# Nanobody mutants against an Abyssibacter phosphatase

Target, a phosphatase from Abyssibacter (possibly a single domain): MSEALAAIRQYRRLGEHLHSAGQPTAAQLDQLGEAGIGLVINLALTDSDHAVPDEAQRLQAQGIVYSHQPIDFDAPSRAHLDRLGQTLSAHAQTSTLVHCAYNMRVSAMLFMHRVRHLHIAPAVALPDLLALWTPTGPWRALIDEVLVEQGHSPLPPNG

Starting nanobody (VHH), numbered sequentially along the chain: QVQLVESGGGLVQPGGSLRLSCAASGFDPSIYALAWFRQAPGKEREGVSWLFISSGSTTYVDSVKDRFTISRHNANNTVYLQMNMLKPEDTAIYYCAAYSYSNNYYYGDVKVYWGQGTQVTVSS

All structures and binding outcomes described here were predicted computationally, and none was measured.

## 1. Ala33Leu

Ala33Leu was expected to enhance affinity over the starting nanobody. In CDR1, alanine had made no steady target contact, whereas leucine just reached target Pro154. Neighbouring binder Tyr32 lost its packing against target Asp144. The larger hydrophobic side chain may have filled space near the proline, although so light a contact hardly explained the gain. This mutant became the reference.

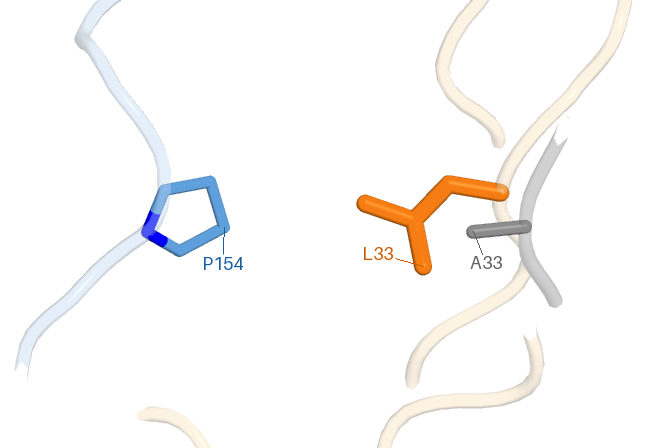
Ala33Leu near target Pro154, with the old side chain gray, the new one orange and target residues blue. Dashes in these pictures mark polar contacts in a single prediction; the text follows the consensus of the predictions, so the two can differ.

## 2. Tyr32Phe

Tyr32Phe was expected to reduce affinity sharply. The CDR1 tyrosine had rested against target Ala141 and hydrogen-bonded to Asp144, and with phenylalanine no reliable complex was predicted. Since only the hydroxyl was removed, its bond to the target carboxylate was probably important. Tyr32 was retained.

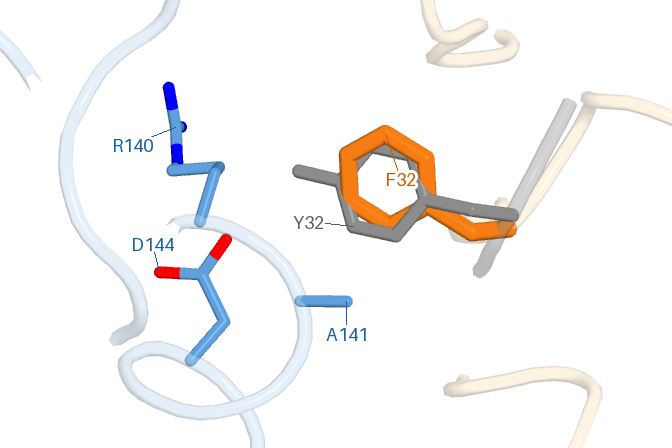
Tyr32Phe with target Arg140, Ala141 and Asp144.

## 3. Gly108Tyr + Val110Trp

Gly108Tyr + Val110Trp was expected to be a weaker binder than the reference. In CDR3, Gly108 had only grazed the target, while tyrosine hydrogen-bonded to target Asp74 and packed against it, Gly137 and Pro138. Trp110 kept the valine's partners, target Arg140 and Pro157. However, the nanobody shifted, gaining some contacts while its Trp50 and Phe52 both lost target Val148. The added bulk may have displaced CDR2, and neither mutation was kept.

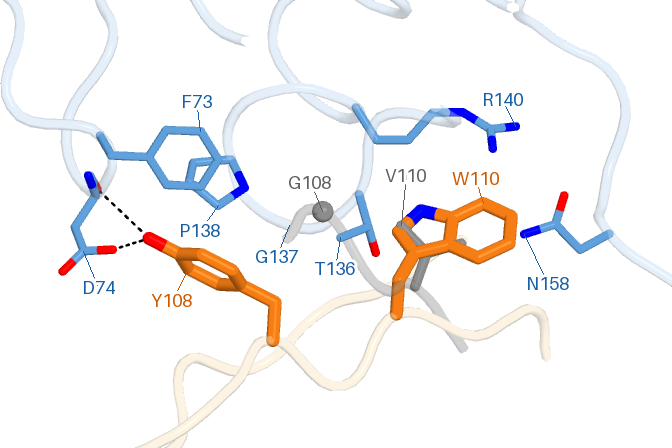
Gly108Tyr + Val110Trp near target Asp74, Gly137, Pro138 and Arg140, with the old binder superposed on the new pose.

## 4. Tyr32Thr + Tyr101Arg

A much weaker binder was expected from Tyr32Thr + Tyr101Arg, and the reference stood. Besides the Tyr32 bond to target Asp144, the reference had CDR3 Tyr101 lying against target Gly137 and hydrogen-bonding to its backbone. The mutant could not be placed with confidence. Given mutant 2, losing Tyr32 may have sufficed, so the effect of arginine remained unknown.

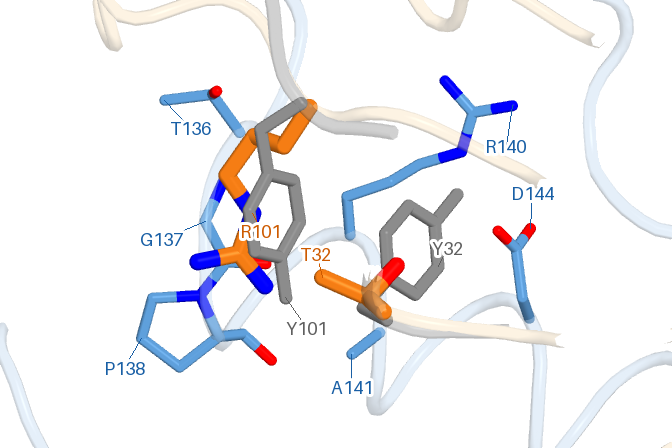
Tyr32Thr + Tyr101Arg near target Gly137, Arg140 and Asp144, with the mutant superposed on the earlier pose.

## 5. Tyr99Glu + Val112Thr

Tyr99Glu + Val112Thr was expected to lower affinity greatly and was discarded. These CDR3 residues had packed against target Pro154 and Pro157, respectively, and their replacement left no dependable pose. More polar side chains may have suited the prolines poorly, and glutamate would also have brought negative charge near target Asp144.

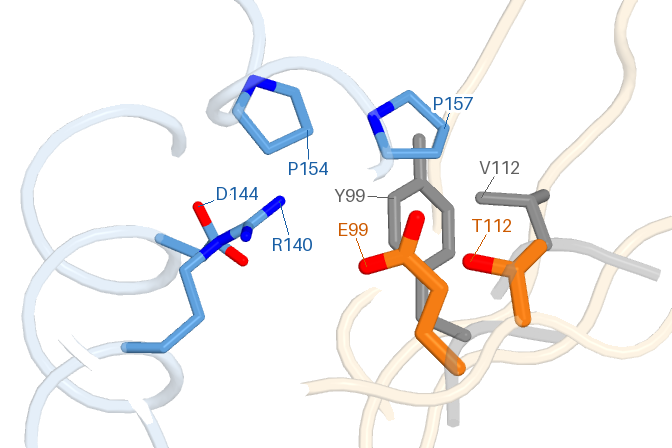
Tyr99Glu + Val112Thr with target Arg140, Asp144, Pro154 and Pro157.

## 6. Asp109Gly

For Asp109Gly, a large reduction in affinity was expected. The CDR3 aspartate had packed against target Asn158, whereas glycine only brushed Thr134 to Thr136 and Arg140. The pose moved and, despite new contacts elsewhere, CDR2 lost packing on target Val148 and the hydrogen bond from its Ser57 to target Glu145. Glycine may have made CDR3 too flexible, and Asp109 was kept.

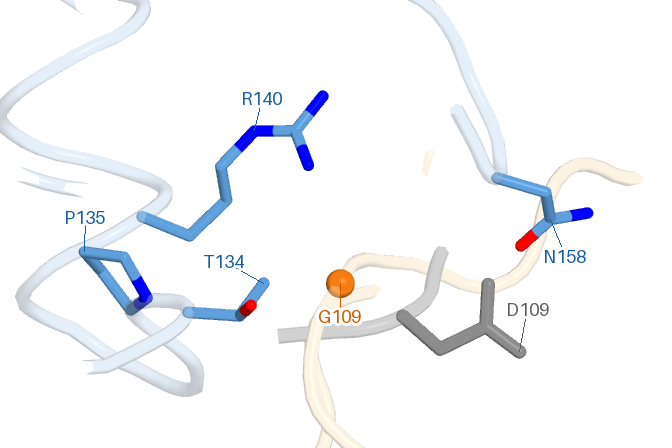
Asp109Gly with target Thr134, Pro135, Arg140 and Asn158.

## 7. Tyr99Met + Tyr107Phe

Tyr99Met + Tyr107Phe was expected to be a far weaker binder. In CDR3, Tyr99 had lain against target Pro154, and Tyr107 had made only glancing contact with target Thr134 and Asn158. No convincing complex emerged. Both mutations removed a hydroxyl and one also removed a ring, but their effects could not be separated. The reference was unchanged.

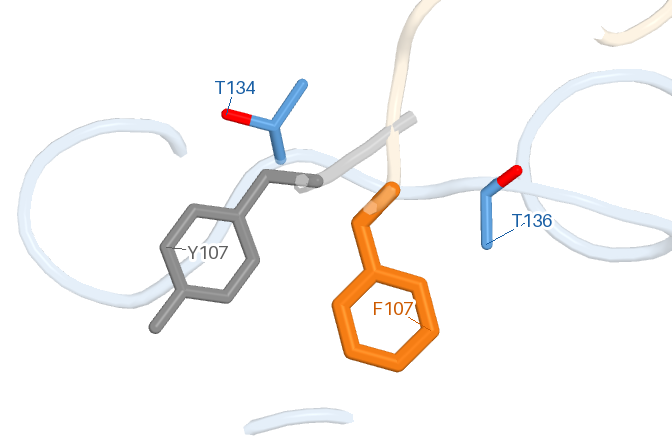
Tyr107Phe near target Thr134 and Thr136.

## 8. Tyr99Arg

Tyr99Arg was expected to be a stronger binder. Arginine preserved the tyrosine's packing against target Pro154 and added a salt bridge to Asp144 and a hydrogen bond to the Leu155 backbone. Binder Tyr32 also regained its packing on Asp144. A long side chain with a charged tip could serve both the proline and the acid, which apparently outweighed the nearby positive charge of target Arg140. The new reference carried Leu33 and Arg99.

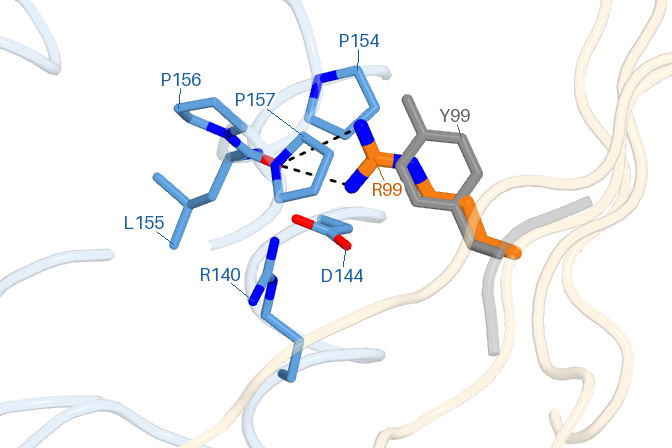
Tyr99Arg with target Arg140, Asp144 and Pro154 to Pro157.

## 9. Asp109Gly

Introduced alongside Arg99, Asp109Gly was expected to reduce affinity. Here the aspartate had both packed against target Asn158 and hydrogen-bonded to its backbone, while glycine merely skimmed target Thr134, Thr136, Arg140 and Gly159. The penalty was smaller than in mutant 6, perhaps because Arg99 helped hold the nanobody in place. Asp109 again stayed.

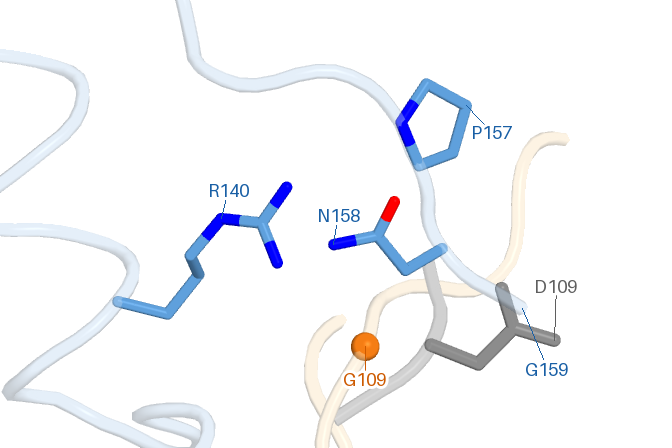
Asp109Gly with target Arg140, Pro157, Asn158 and Gly159.

## 10. Tyr101Asp + Gly108Arg

Affinity was expected to fall steeply with Tyr101Asp + Gly108Arg, which was not adopted. Tyr101 had hydrogen-bonded to the backbone of target Gly137 and packed against Gly137 and Ala141, while Gly108 had lightly touched target Thr134 to Thr136 and Arg140. The mutant had no reliable pose. Aspartate may have fitted poorly beside uncharged residues, or arginine may have been crowded or repelled by target Arg140.

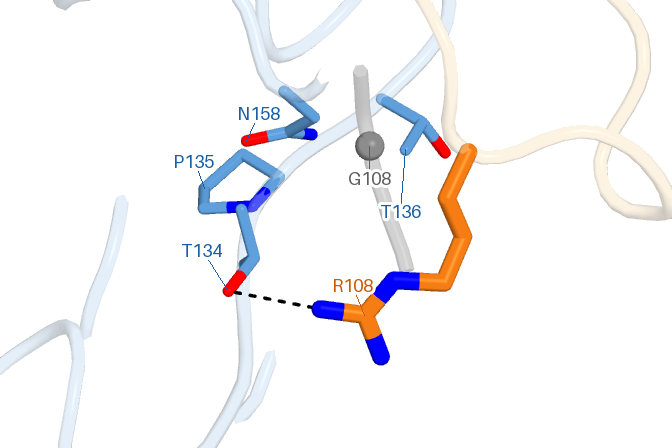
Gly108Arg with target Thr134, Pro135, Thr136 and Asn158.

## 11. Ser55Lys + Tyr105His

Ser55Lys + Tyr105His was expected to bind much more weakly than the reference, which was retained. CDR2 Ser55 had hydrogen-bonded to target Glu145, and CDR3 Tyr105 had just grazed target Thr134 and Thr136. The mutant's placement was uncertain. Although lysine complements glutamate in charge, it may have been too long to replace the serine; the histidine could also have contributed.

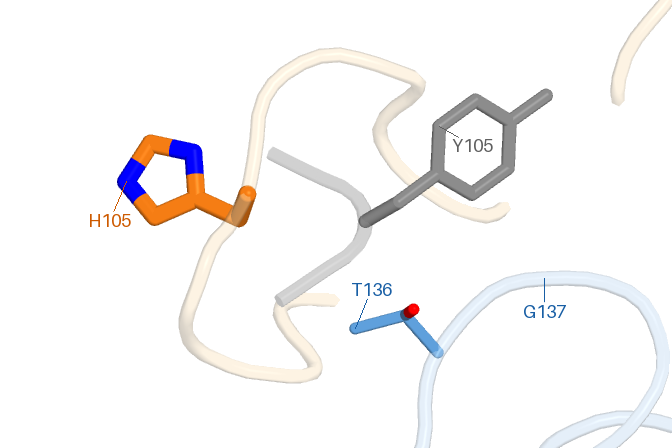
Tyr105His near target Thr136 and Gly137.

## 12. Gly108Leu

Gly108Leu was expected to reduce affinity and was rejected. The glycine's faint contacts around target Thr134 to Thr136 and Arg140 gave way to equally faint ones with Pro157 and Asn158. Leucine thus added bulk without firm packing, and CDR3 may have depended on a backbone conformation easier for glycine to adopt.

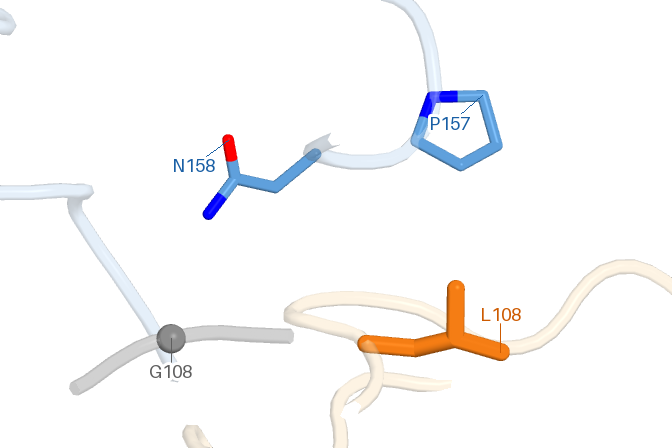
Gly108Leu near target Pro157 and Asn158, with the old binder superposed on the new pose.

## 13. Arg99Glu

Arg99Glu was expected to be a far weaker binder. Arginine had linked target Asp144, Pro154 and the Leu155 backbone, whereas glutamate gave no credible complex. Reversing the charge would have replaced a salt bridge with repulsion, suggesting that target Asp144 mattered more at this position than Arg140. Arg99 was preserved.

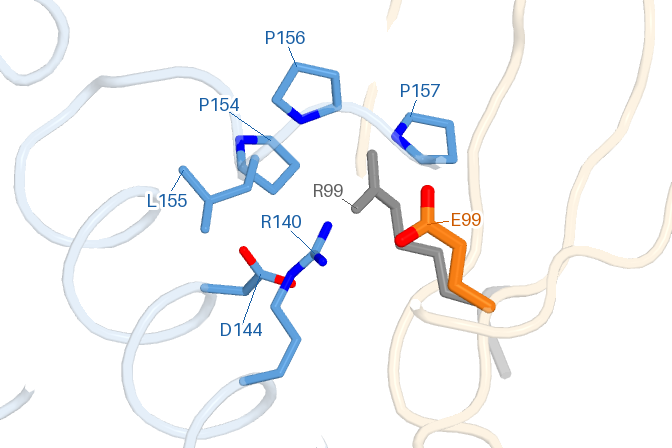
Arg99Glu with target Arg140, Asp144 and Pro154 to Pro157.

## 14. Tyr106Ser + Gly108Thr

A large loss of affinity was expected for Tyr106Ser + Gly108Thr. In CDR3, Ser106 gave up the tyrosine's marginal contact with target Thr134, while Thr108 packed against target Thr136 more firmly than glycine had. Binder Val110 even gained a backbone hydrogen bond to target Pro157. These contacts did not explain the loss, which may have reflected the loop's own structure. Neither mutation was carried forward.

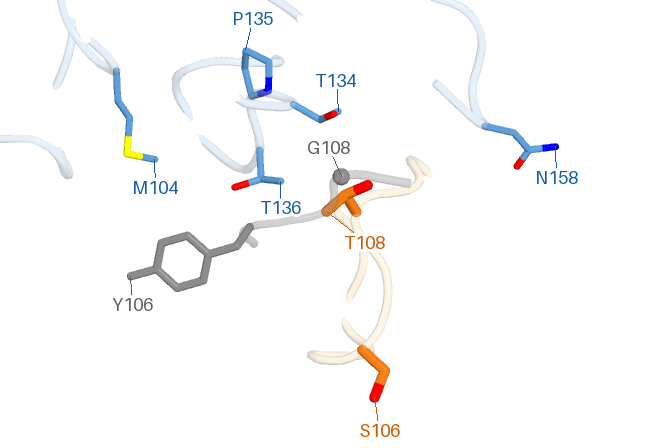
Tyr106Ser + Gly108Thr with target Met104, Thr134 to Thr136 and Asn158.

## 15. Phe52Tyr

Phe52Tyr was expected to weaken binding. The CDR2 phenylalanine had packed against target Asp144, Glu145 and Val148, but tyrosine kept only Glu145. Binder Ser55 and Ser57 lost their hydrogen bonds to Glu145, and binder Trp50 traded target Val148 for Ser153 and Pro154. The extra hydroxyl apparently disturbed the fit of CDR2 against this helix, so Phe52 remained.

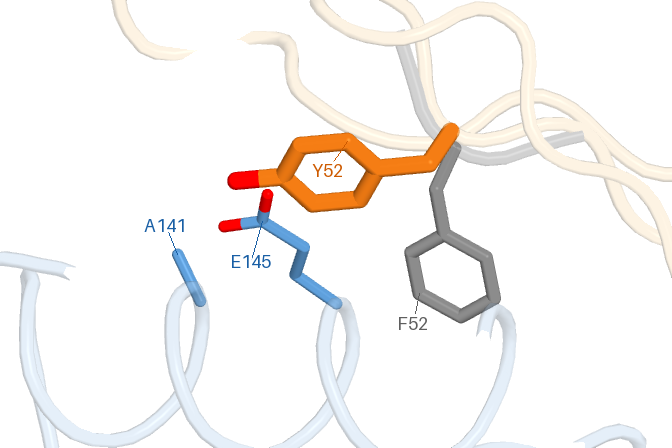
Phe52Tyr near target Ala141 and Glu145, with the old binder superposed on the new pose.

## 16. Ser55Lys + Tyr101Asp

Ser55Lys + Tyr101Asp was expected to reduce affinity severely and was set aside. It replaced the residues that hydrogen-bonded to target Glu145 and the Gly137 backbone, and no trustworthy pose resulted. Each mutation had already appeared in a much weaker predicted binder, but neither was tested alone, so either or both could have been responsible.

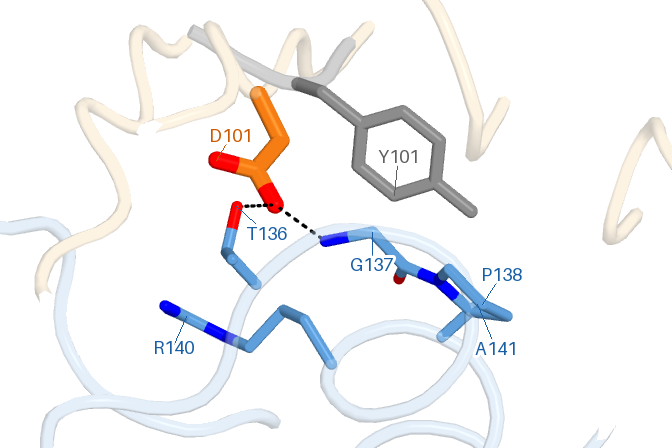
Tyr101Asp with target Thr136 to Pro138, Arg140 and Ala141.

## 17. Thr59Tyr + Tyr101Ser

Thr59Tyr + Tyr101Ser was expected to enhance affinity and became the reference. In CDR2, threonine had touched only target Val148, whereas tyrosine packed along Glu145, Val148 and Glu149 and hydrogen-bonded to Glu145. Its ring and hydroxyl seemed well matched to this partly hydrophobic, partly acidic helix face.

Ser101 kept the hydrogen bond to the target Gly137 backbone but lost the tyrosine's packing. Elsewhere in CDR3, Ser102 and Val110 gained backbone hydrogen bonds to target Thr136 and Asn158, respectively, Tyr105 reached target Phe73, and Asp109 stopped packing against Asn158.

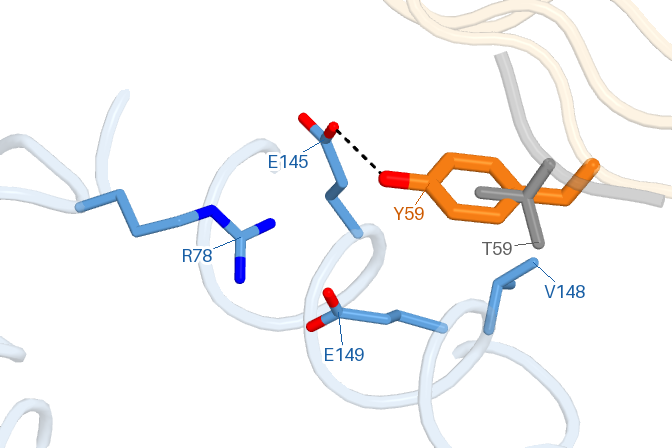
Thr59Tyr with target Arg78, Glu145, Val148 and Glu149.

## 18. Ser101Tyr

The reversion Ser101Tyr was expected to leave affinity essentially unchanged. Tyrosine packed against target Gly137 in place of the serine's hydrogen bond. The new contacts of binder Ser102, Tyr105 and Val110 disappeared, while the Gly108 backbone bonded to target Arg140. Because this mutant still carried Tyr59, the gain in mutant 17 was probably due mainly to Thr59Tyr. Ser101 stayed in the reference.

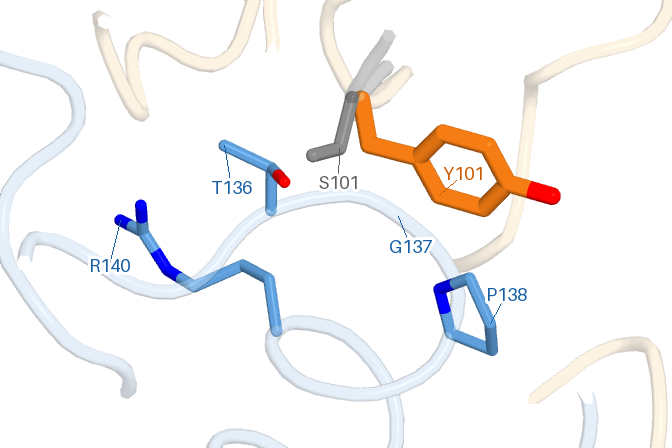
Ser101Tyr with target Thr136, Gly137, Pro138 and Arg140.

## Final design and target preferences

The best design was mutant 17, carrying Ala33Leu + Thr59Tyr + Arg99 in place of Tyr99 and Ser101 in place of Tyr101. Its interface was predicted with confidence, and it was expected to be a much stronger binder than the starting nanobody.

Final sequence: QVQLVESGGGLVQPGGSLRLSCAASGFDPSIYLLAWFRQAPGKEREGVSWLFISSGSTYYVDSVKDRFTISRHNANNTVYLQMNMLKPEDTAIYYCAARSSSNNYYYGDVKVYWGQGTQVTVSS

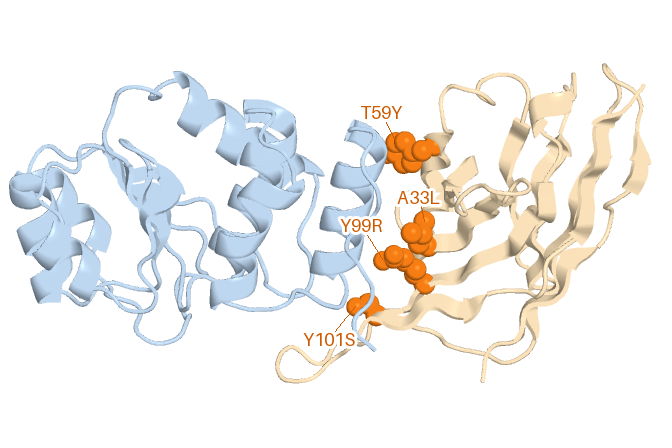
The final complex, with the target pale blue, the binder pale orange and side chains that differ from the start as orange spheres.

The predictions favored a binder built around the target's acidic helix. Target Asp144 was best served by the hydroxyl of Tyr32 and the positive charge of Arg99, which also reached target Pro154 and Leu155. Around target Glu145 and Val148, the preferred arrangement combined aromatic packing from Trp50, Phe52 and Tyr59 with hydrogen bonds from Ser55, Ser57 and Tyr59. Binder Val110 and Val112 supplied compact hydrophobic contacts with target Pro157. Leucine was favored over alanine at binder position 33, while position 101 accepted serine or tyrosine beside target Gly137.

The predictions argued against removing the hydroxyl at binder position 32, adding one at 52, placing an acid at 99, enlarging Gly108 or reducing Asp109 to glycine. Charged residues at 55 and 101 were also suspect, although they were only tested alongside other mutations.